# Designing a minibinder against a cytidylate kinase

The binder covered a largely helical surface of cytidylate kinase from Sulfuracidifex tepidarius, where aromatic and aliphatic side chains lie among charged ones. A 63-residue minibinder presented three strands and their loops to this surface. All structures and binding outcomes described here are computational predictions, not experimental measurements.

Target sequence: MIITISGPPGSGKTSVARLVARHLSADLISAGSFFRKIASDIGISVVELNRKAESDFSIDSKLDSEILRMVLEARDENRNVIVESHIAGWLLREYSTFSIYLNAPVQERARRISIRDKISFNEALLEIFRREFSHYTRFMHYYGIDITDISLFDLSINTKSMKPEEIASLIENFISLSLKTA

Starting binder: MEELIVLALYMIEDYVGVLLIDEEGDIVDKIFIEKSDDINDEDAEYAAEYDKEKGKYTFRRIN

The two are predicted to dock like this:
């Protein structure tokens, strides 16, 4: 079973994906962890790598190809996998059993990142806005994917008023109910 | 008519990212659009207004 958990920065997708993976005894593939590995391998910061990716498609292509390779290996080995990334739901739709989208208002996402990263609200707001815009332009240009269109997702959750554990429970109940009706 | 202020403006290739606030500084909207004649200068300041007939924001350069 291949499940994707997608969403913008600060949506809670990483925390929720970890919980769902643990509860389902599934492997977790996190795009953020792999992106940090790429940055480390070439000796630059994650911020610098993000800026390079704005003008260099090979960075996104390499990341996406490696995630797809890991997903196909898991499928061939009949392993359960959770894939967590901003855009996994679009790129992996044909391989996914379920595609989940997590969102929250940009103000709430900025507040969460401000606390997590110990930066001001305004710094967090501008950082996530620039990161989201960078993703939008790259995926529109290189894949023809409009990441503002969430219509392909099986479940979309606003995470503003719920704890990660509650969101994970909703996802797990959705999966359970959907498998019973299949 | 409610006029909004562009708090943040980024341009990458043919796209513009716009973060909008009201006059009290509260965030109203975040939009990603294509460049157009009414918003095309990353260093300029803009006001915005939602045009219900067109279903989109229009922009006016302010000094």
């Amino acid at each position: 079973m291949i499940i994707t958990i997608s969403g913008p920065p600060g949506s809670g997708k990483t925390s929720v994906a970890r919980l769902v993976a643990r509860h389902l005894s599934a492997d977790l593939i996190s795009a953020g962890s792999f992106f940090r590995k790429i940055a480390s391998d070439i000796g630059i910061s994650v911020v610098e790598l993000n800026r390079k990716a704005e003008s260099d498609f090979s960075i996104d292509s390499k990341l996406d190809s490696e995630i797809l390779r890991m997903v196909l290996e898991a499928r061939d080995e009949n392993r359960n996998v959770i894939v967590e990334s901003h855009i996994a739901g679009w790129l992996l739709r044909e391989y996914s059993t379920f595609s989940i989208y997590l969102n929250a208002p940009v103000q709430e996402r900025a507040r969460r990142i401000s606390i997590r990263d110990k930066i001001s609200f305004n710094e967090a707001l501008l950082e996530i806005f620039r990161r989201e815009f960078s993703h939008y332009t790259r995926f529109m240009h290189y894949y023809g994917i409009d990441i503002t269109d969430i219509s392909l997702f099986d479940l979309s959750i606003n995470t503003k008023s719920m704890k990660p554990e509650e969101i994970a429970s909703l996802i797990e109940n959705f999966i359970s109910l959907s498998l019973k009706t299949a | 008519m409610e006029e909004l202020i562009v708090l943040a403006l980024y341009m990458i290739e043919d796209y513009v990212g716009v973060l909008l606030i009201d006059e009290e500084g509260d965030i109203v909207d975040k939009i990603f659009i294509e460049k157009s004649d009414d918003i095309n200068d990353e260093d300029a300041e803009y006001a915005a207004e939602y045009d219900k007939e067109k279903g989109k924001y229009t922009f006016r350069r302010i000094n």

Each candidate was made from, and compared with, the best design so far, called the template. Residues numbered above 100 belong to the target, and all others to the binder.

1. The first candidate combined L7K and Y10G on strand 1. L7 grazed L125, while Y10 lay against F129, R130 and F133. The modelled interface deteriorated, and no reliable pose emerged. Glycine removed a broad aromatic surface and tends to destabilize strands, though the new lysine may also have contributed.

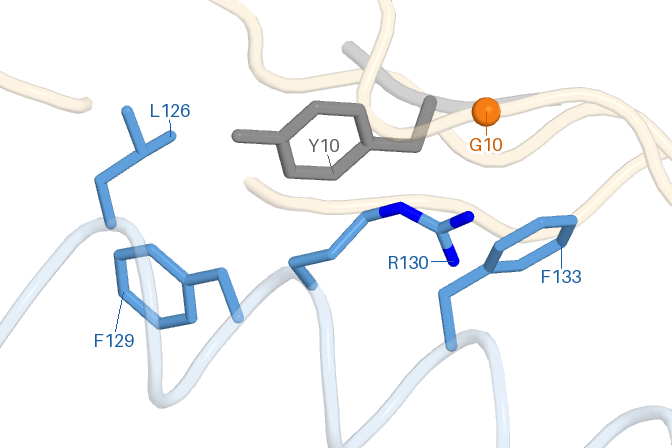
Y10G beside target F129, R130 and F133, with the old side chain gray, the new residue orange and the target blue. Only one of the repeated predictions is pictured each time, with dashes for its possible hydrogen bonds; the text counts only contacts that most of the models share.

2. Y10V, G17F and V18Y came next. Y10 met F129, R130 and F133; on strand 2, G17 skimmed both phenylalanines and V18 only F129. Predicted affinity decreased sharply, and the binder could not be placed with confidence. A ring at position 17 may have crowded a spot that had held no side chain.

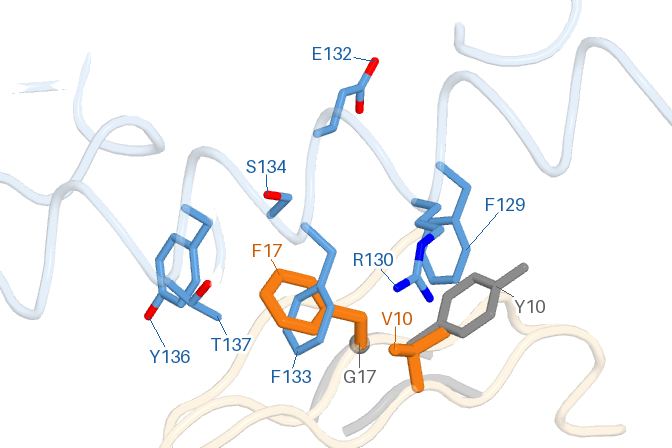
Y10V and G17F laid onto the template's pose, near target F129, F133 and Y136.

3. Y10R was joined by V16E and L19Y. Besides the Y10 contacts, these mutations involved V16, lightly touching F133, and L19, resting on L125 and F129. The calculation strongly disfavored the candidate, leaving its pose uncertain. Two new charges and a bulkier ring plausibly suited this hydrophobic patch poorly.

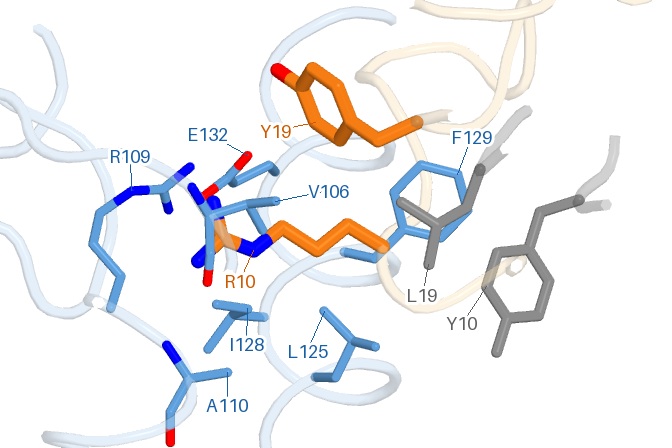
Y10R and L19Y laid onto the template's pose, with target L125, I128 and F129.

4. This candidate carried I12E, V18A and K30Q. I12 contacted F133 and T137, and V18 brushed F129. K30, on strand 3, lay against F129 and formed a salt bridge with E132, but sat near the positive R109. The modelled interface improved, and this became the template. Q30 hydrogen-bonded to E132 and contacted V106 and F129, while E12 retained only F133 and A18 still brushed F129. Neutral glutamine may have relieved repulsion while preserving a polar partner for E132, although its effect was not isolated.

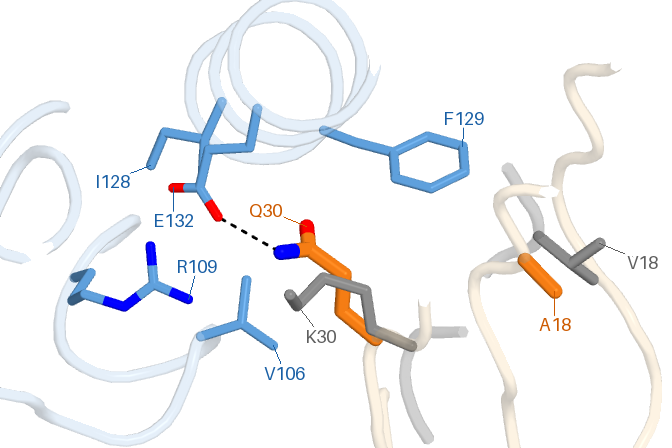
K30Q and V18A, with target V106, R109, F129 and E132.

5. E12L, E13Y and Y15E were tested together. E12 touched F133, loop residue E13 grazed H141, and Y15 of strand 2 spanned F133, Y136, T137 and M140. The candidate was far inferior by the score and had no dependable pose. Exchanging the ring of Y15 for a carboxylate in mostly nonpolar surroundings was a likely cause.

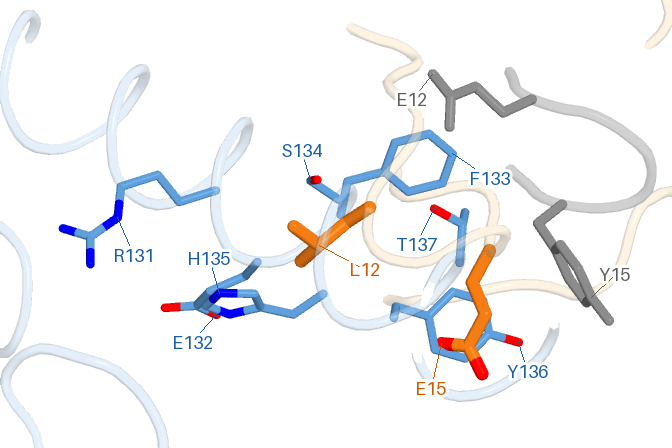
Y15E and E12L laid onto the template's pose, near target F133, Y136 and T137.

6. Strand 3 received D29W, Q30M and F32Y. D29 skimmed V106, Q30 bonded to E132, and F32 nestled among F129, E132, F133, Y136 and T148. Predicted affinity decreased. W29 found no stable partner, and M30 added L125 and I128 but gave up the hydrogen bond. Y32 bonded to E132 yet lost T148, and L19 left L125. The new contacts apparently did not repay those lost.

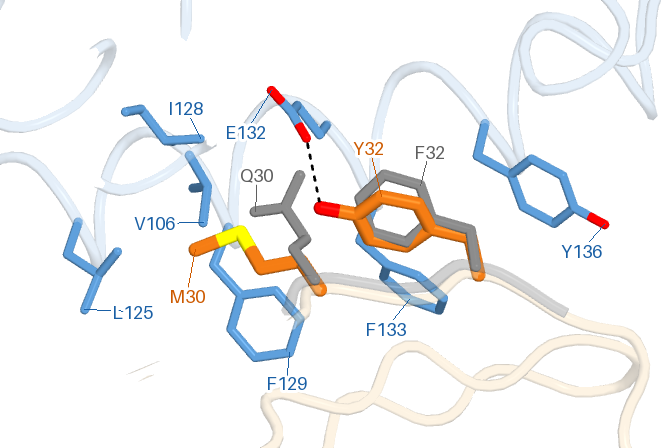
F32Y and Q30M, with target L125, I128, F129, E132 and Y136.

7. F32A alone shortened the side chain that reached F129, E132, F133, Y136 and T148. The modelled interface deteriorated severely, with no credible pose remaining. This single mutation marked F32 as an anchor, presumably because a methyl group could not fill the space among the target's rings.

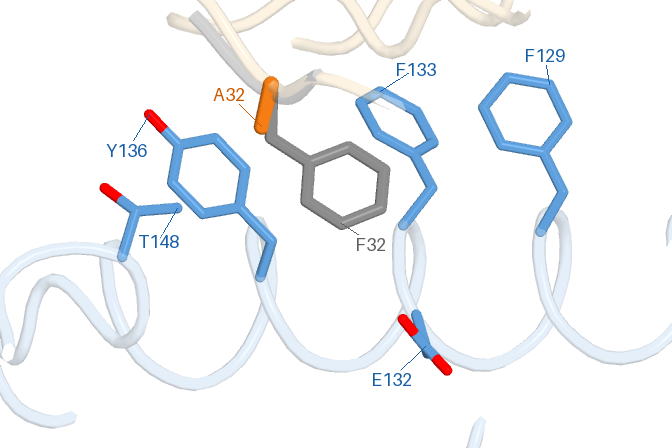
F32A laid onto the template's pose, facing target F129, F133 and Y136.

8. I33F changed the neighboring residue, which made only glancing contact with Y136. The calculation favored it, and it was carried forward. F33 touched Y136 just as lightly, so the contacts did not explain the gain.

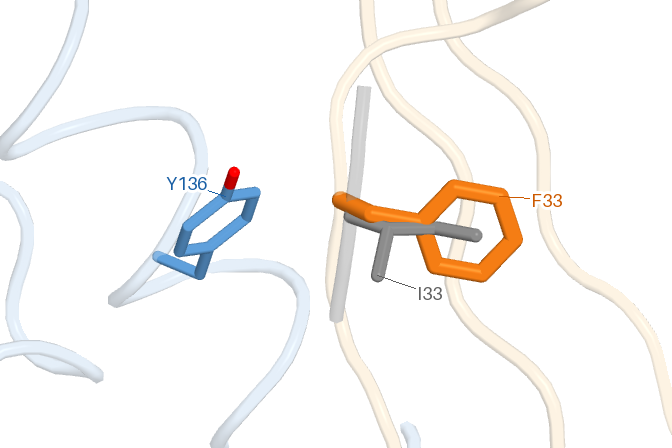
I33F next to target Y136.

9. Y10K was combined with D22N and I31V. Y10 lay against F129, R130 and F133, whereas D22 and I31 had no persistent target partners. The candidate was superior by the score, and all three mutations entered the template. K10 kept both phenylalanines but not R130; N22 and V31 made no lasting contact. Lysine's methylene chain could evidently lie along the rings, but the source of the gain remained unclear.

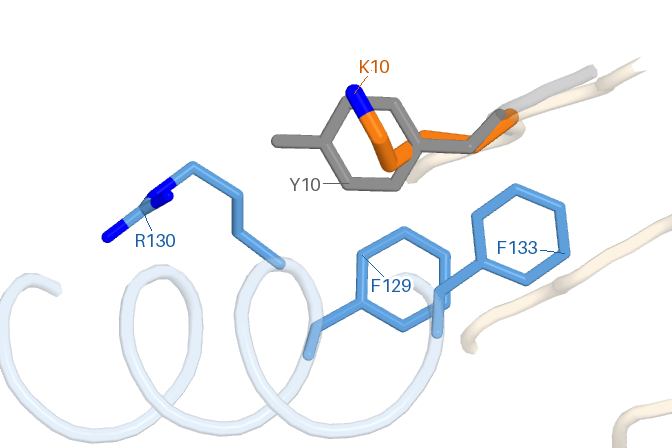
Y10K, with target F129, R130 and F133.

10. L7Y and I27V altered one edge of the site. L7 had no regular target contact by then, and loop residue I27 rested on L125. Predicted affinity increased, and both were retained. Y7 hydrogen-bonded to N122, while V27 contacted Q107, F121 and L125. Tyrosine's reach and a closer fit of the smaller valine could each have helped.

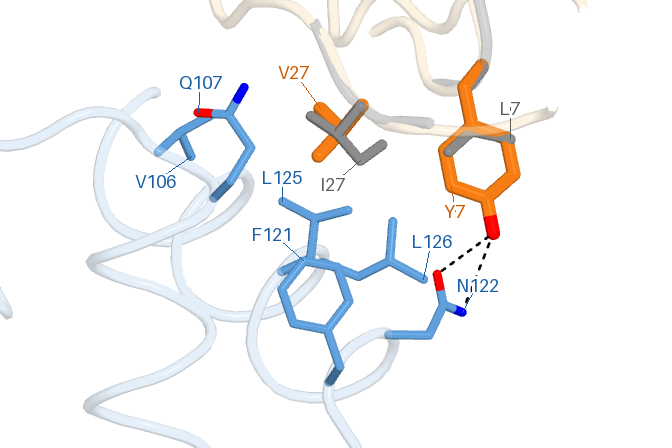
I27V and L7Y, with target Q107, F121, N122 and L125.

11. Y7L, K10Y and A18V restored three starting residues. Y7 had bonded to N122, K10 had met F129 and F133, and A18 had brushed F129. The calculation disfavored this combination. Y10 regained R130 and V18 touched F129 only lightly, but L7 made no lasting contact. Loss of the N122 bond offered the simplest explanation, though not the only one.

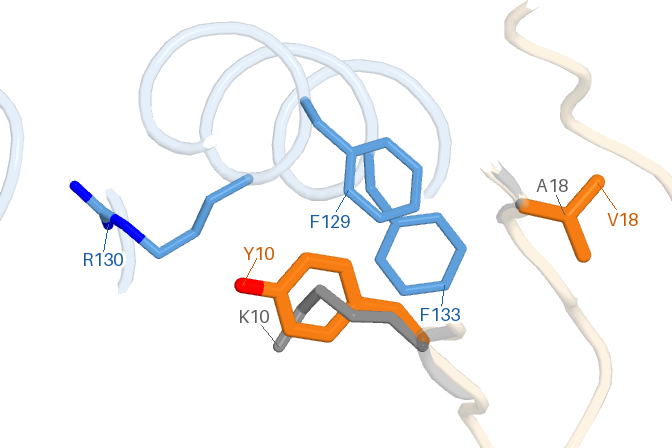
K10Y and A18V, with target F129, R130 and F133.

12. A18P, L19R and F32Y affected a light contact with F129, the leucine against L125 and F129, and the aromatic anchor, respectively. Predicted affinity fell steeply, and no trustworthy pose was found. Proline may have disrupted the pairing of strand 2, while arginine brought charge to a nonpolar patch.

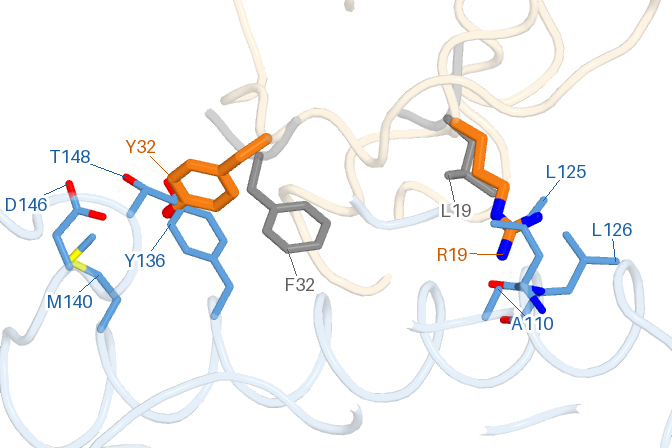
F32Y and L19R laid onto the template's pose, with target L125, Y136 and T148.

13. A8F, L19I and F32L changed three residues that all touched F129, one on each contacting strand. By the score, the result was greatly inferior, and its placement was unresolved. All three remained hydrophobic, suggesting that shape mattered as well as polarity.

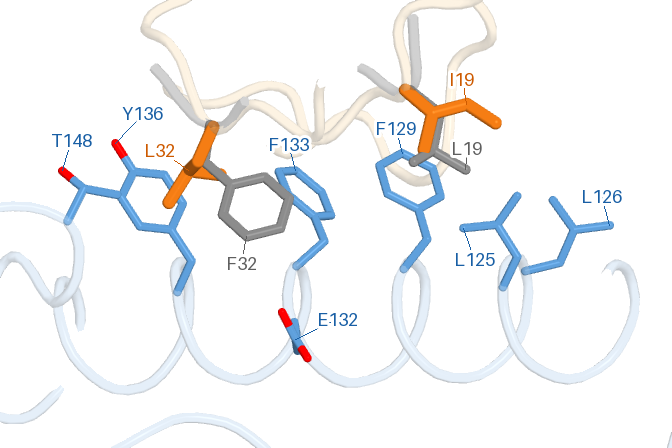
F32L and L19I laid onto the template's pose, with target L125, F129, F133 and Y136.

14. M11I, E23K and T58K involved residues of which only M11 reached the target, grazing F133. Predicted affinity was essentially unchanged, and the template was kept. None of the replacements made persistent contact, consistent with positions outside the main interface.

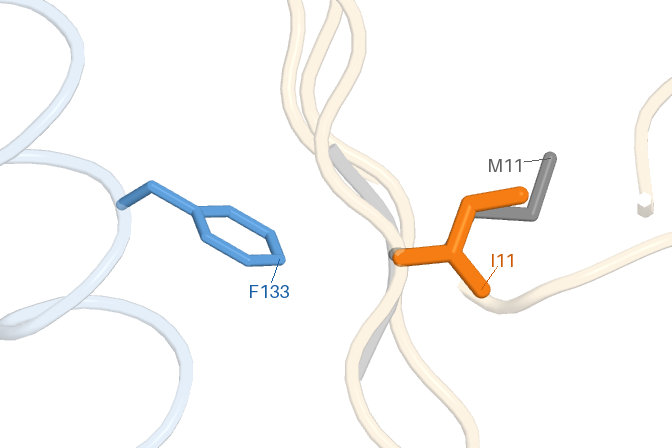
M11I near target F133.

15. F32I and F33I replaced the anchor and its neighbor, which skimmed Y136. The modelled interface deteriorated markedly. I32 retained only F133 and Y136, and I33 had no stable partner; the Y7 bond to N122 and the L19 contact with L125 also disappeared. The shorter, branched side chain at 32 probably seated the sheet less well.

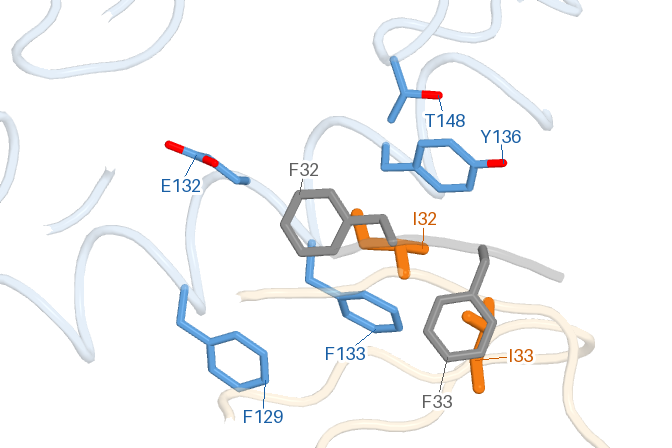
F32I and F33I, with target F129, E132, F133, Y136 and T148.

16. A8F, K10S and Q30F changed three residues in contact with F129; K10 also met F133, and Q30 met V106 and bonded to E132. The calculation heavily disfavored the candidate. F8 lost its contact, S10 kept both rings, and F30 touched V106, L125, I128, F129 and E132 without hydrogen bonding. L9 gained F129 and the E34 backbone bonded to Y136, but Y7 lost N122 and L19 lost L125. The added bulk may have shifted the sheet.

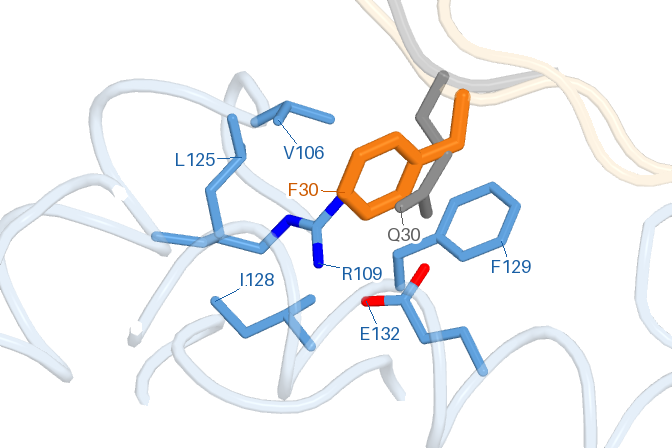
Q30F, with target V106, L125, I128, F129 and E132.

17. Q30F was then made alone, replacing the amide that contacted V106 and F129 and bonded to E132. Predicted affinity decreased, though less than in candidate 16, implicating A8F or K10S in that larger loss. F30 again added L125 and I128 but lost the bond. As with methionine, more nonpolar contact seemed a poor exchange for a polar partner to E132.

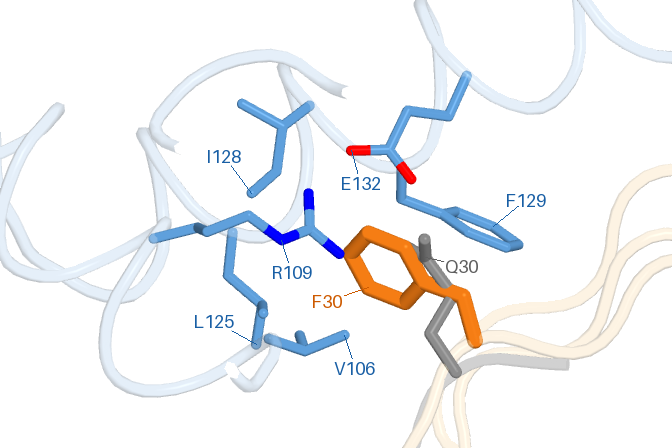
Q30F as a single mutation, with target V106, R109, F129 and E132.

The best design was candidate 10, carrying L7Y, Y10K, I12E, V18A, D22N, I27V, K30Q, I31V and I33F. It was far superior to the start by the score, and its interface was predicted with confidence.

Final binder: MEELIVYALKMEEDYVGALLINEEGDVVDQVFFEKSDDINDEDAEYAAEYDKEKGKYTFRRIN

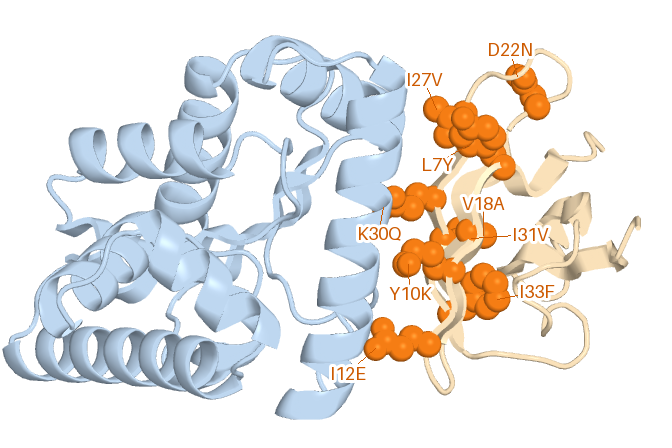
The final complex, with the target pale blue, the binder pale orange and the side chains that differ from the start as orange spheres.

The predictions favored a binder that closely covered the target's F129, F133 and Y136. Phenylalanine at binder position 32 was the clearest requirement. Around it, the preferred design had tyrosine at 15 reaching M140, leucine at 19 against L125, a small alanine at 8, and lysine at 10 and glutamate at 12 lying against F133. At the margins, the calculations favored neutral, hydrogen-bonding glutamine at 30 for E132, tyrosine at 7 for N122, compact valine at 27 and, for unclear reasons, phenylalanine at 33. They argued against shrinking the anchor or making position 30 hydrophobic. Charge at 15 or 19 and bulk at 8 or 17 also appeared unfavorable, although those mutations were tested only alongside others.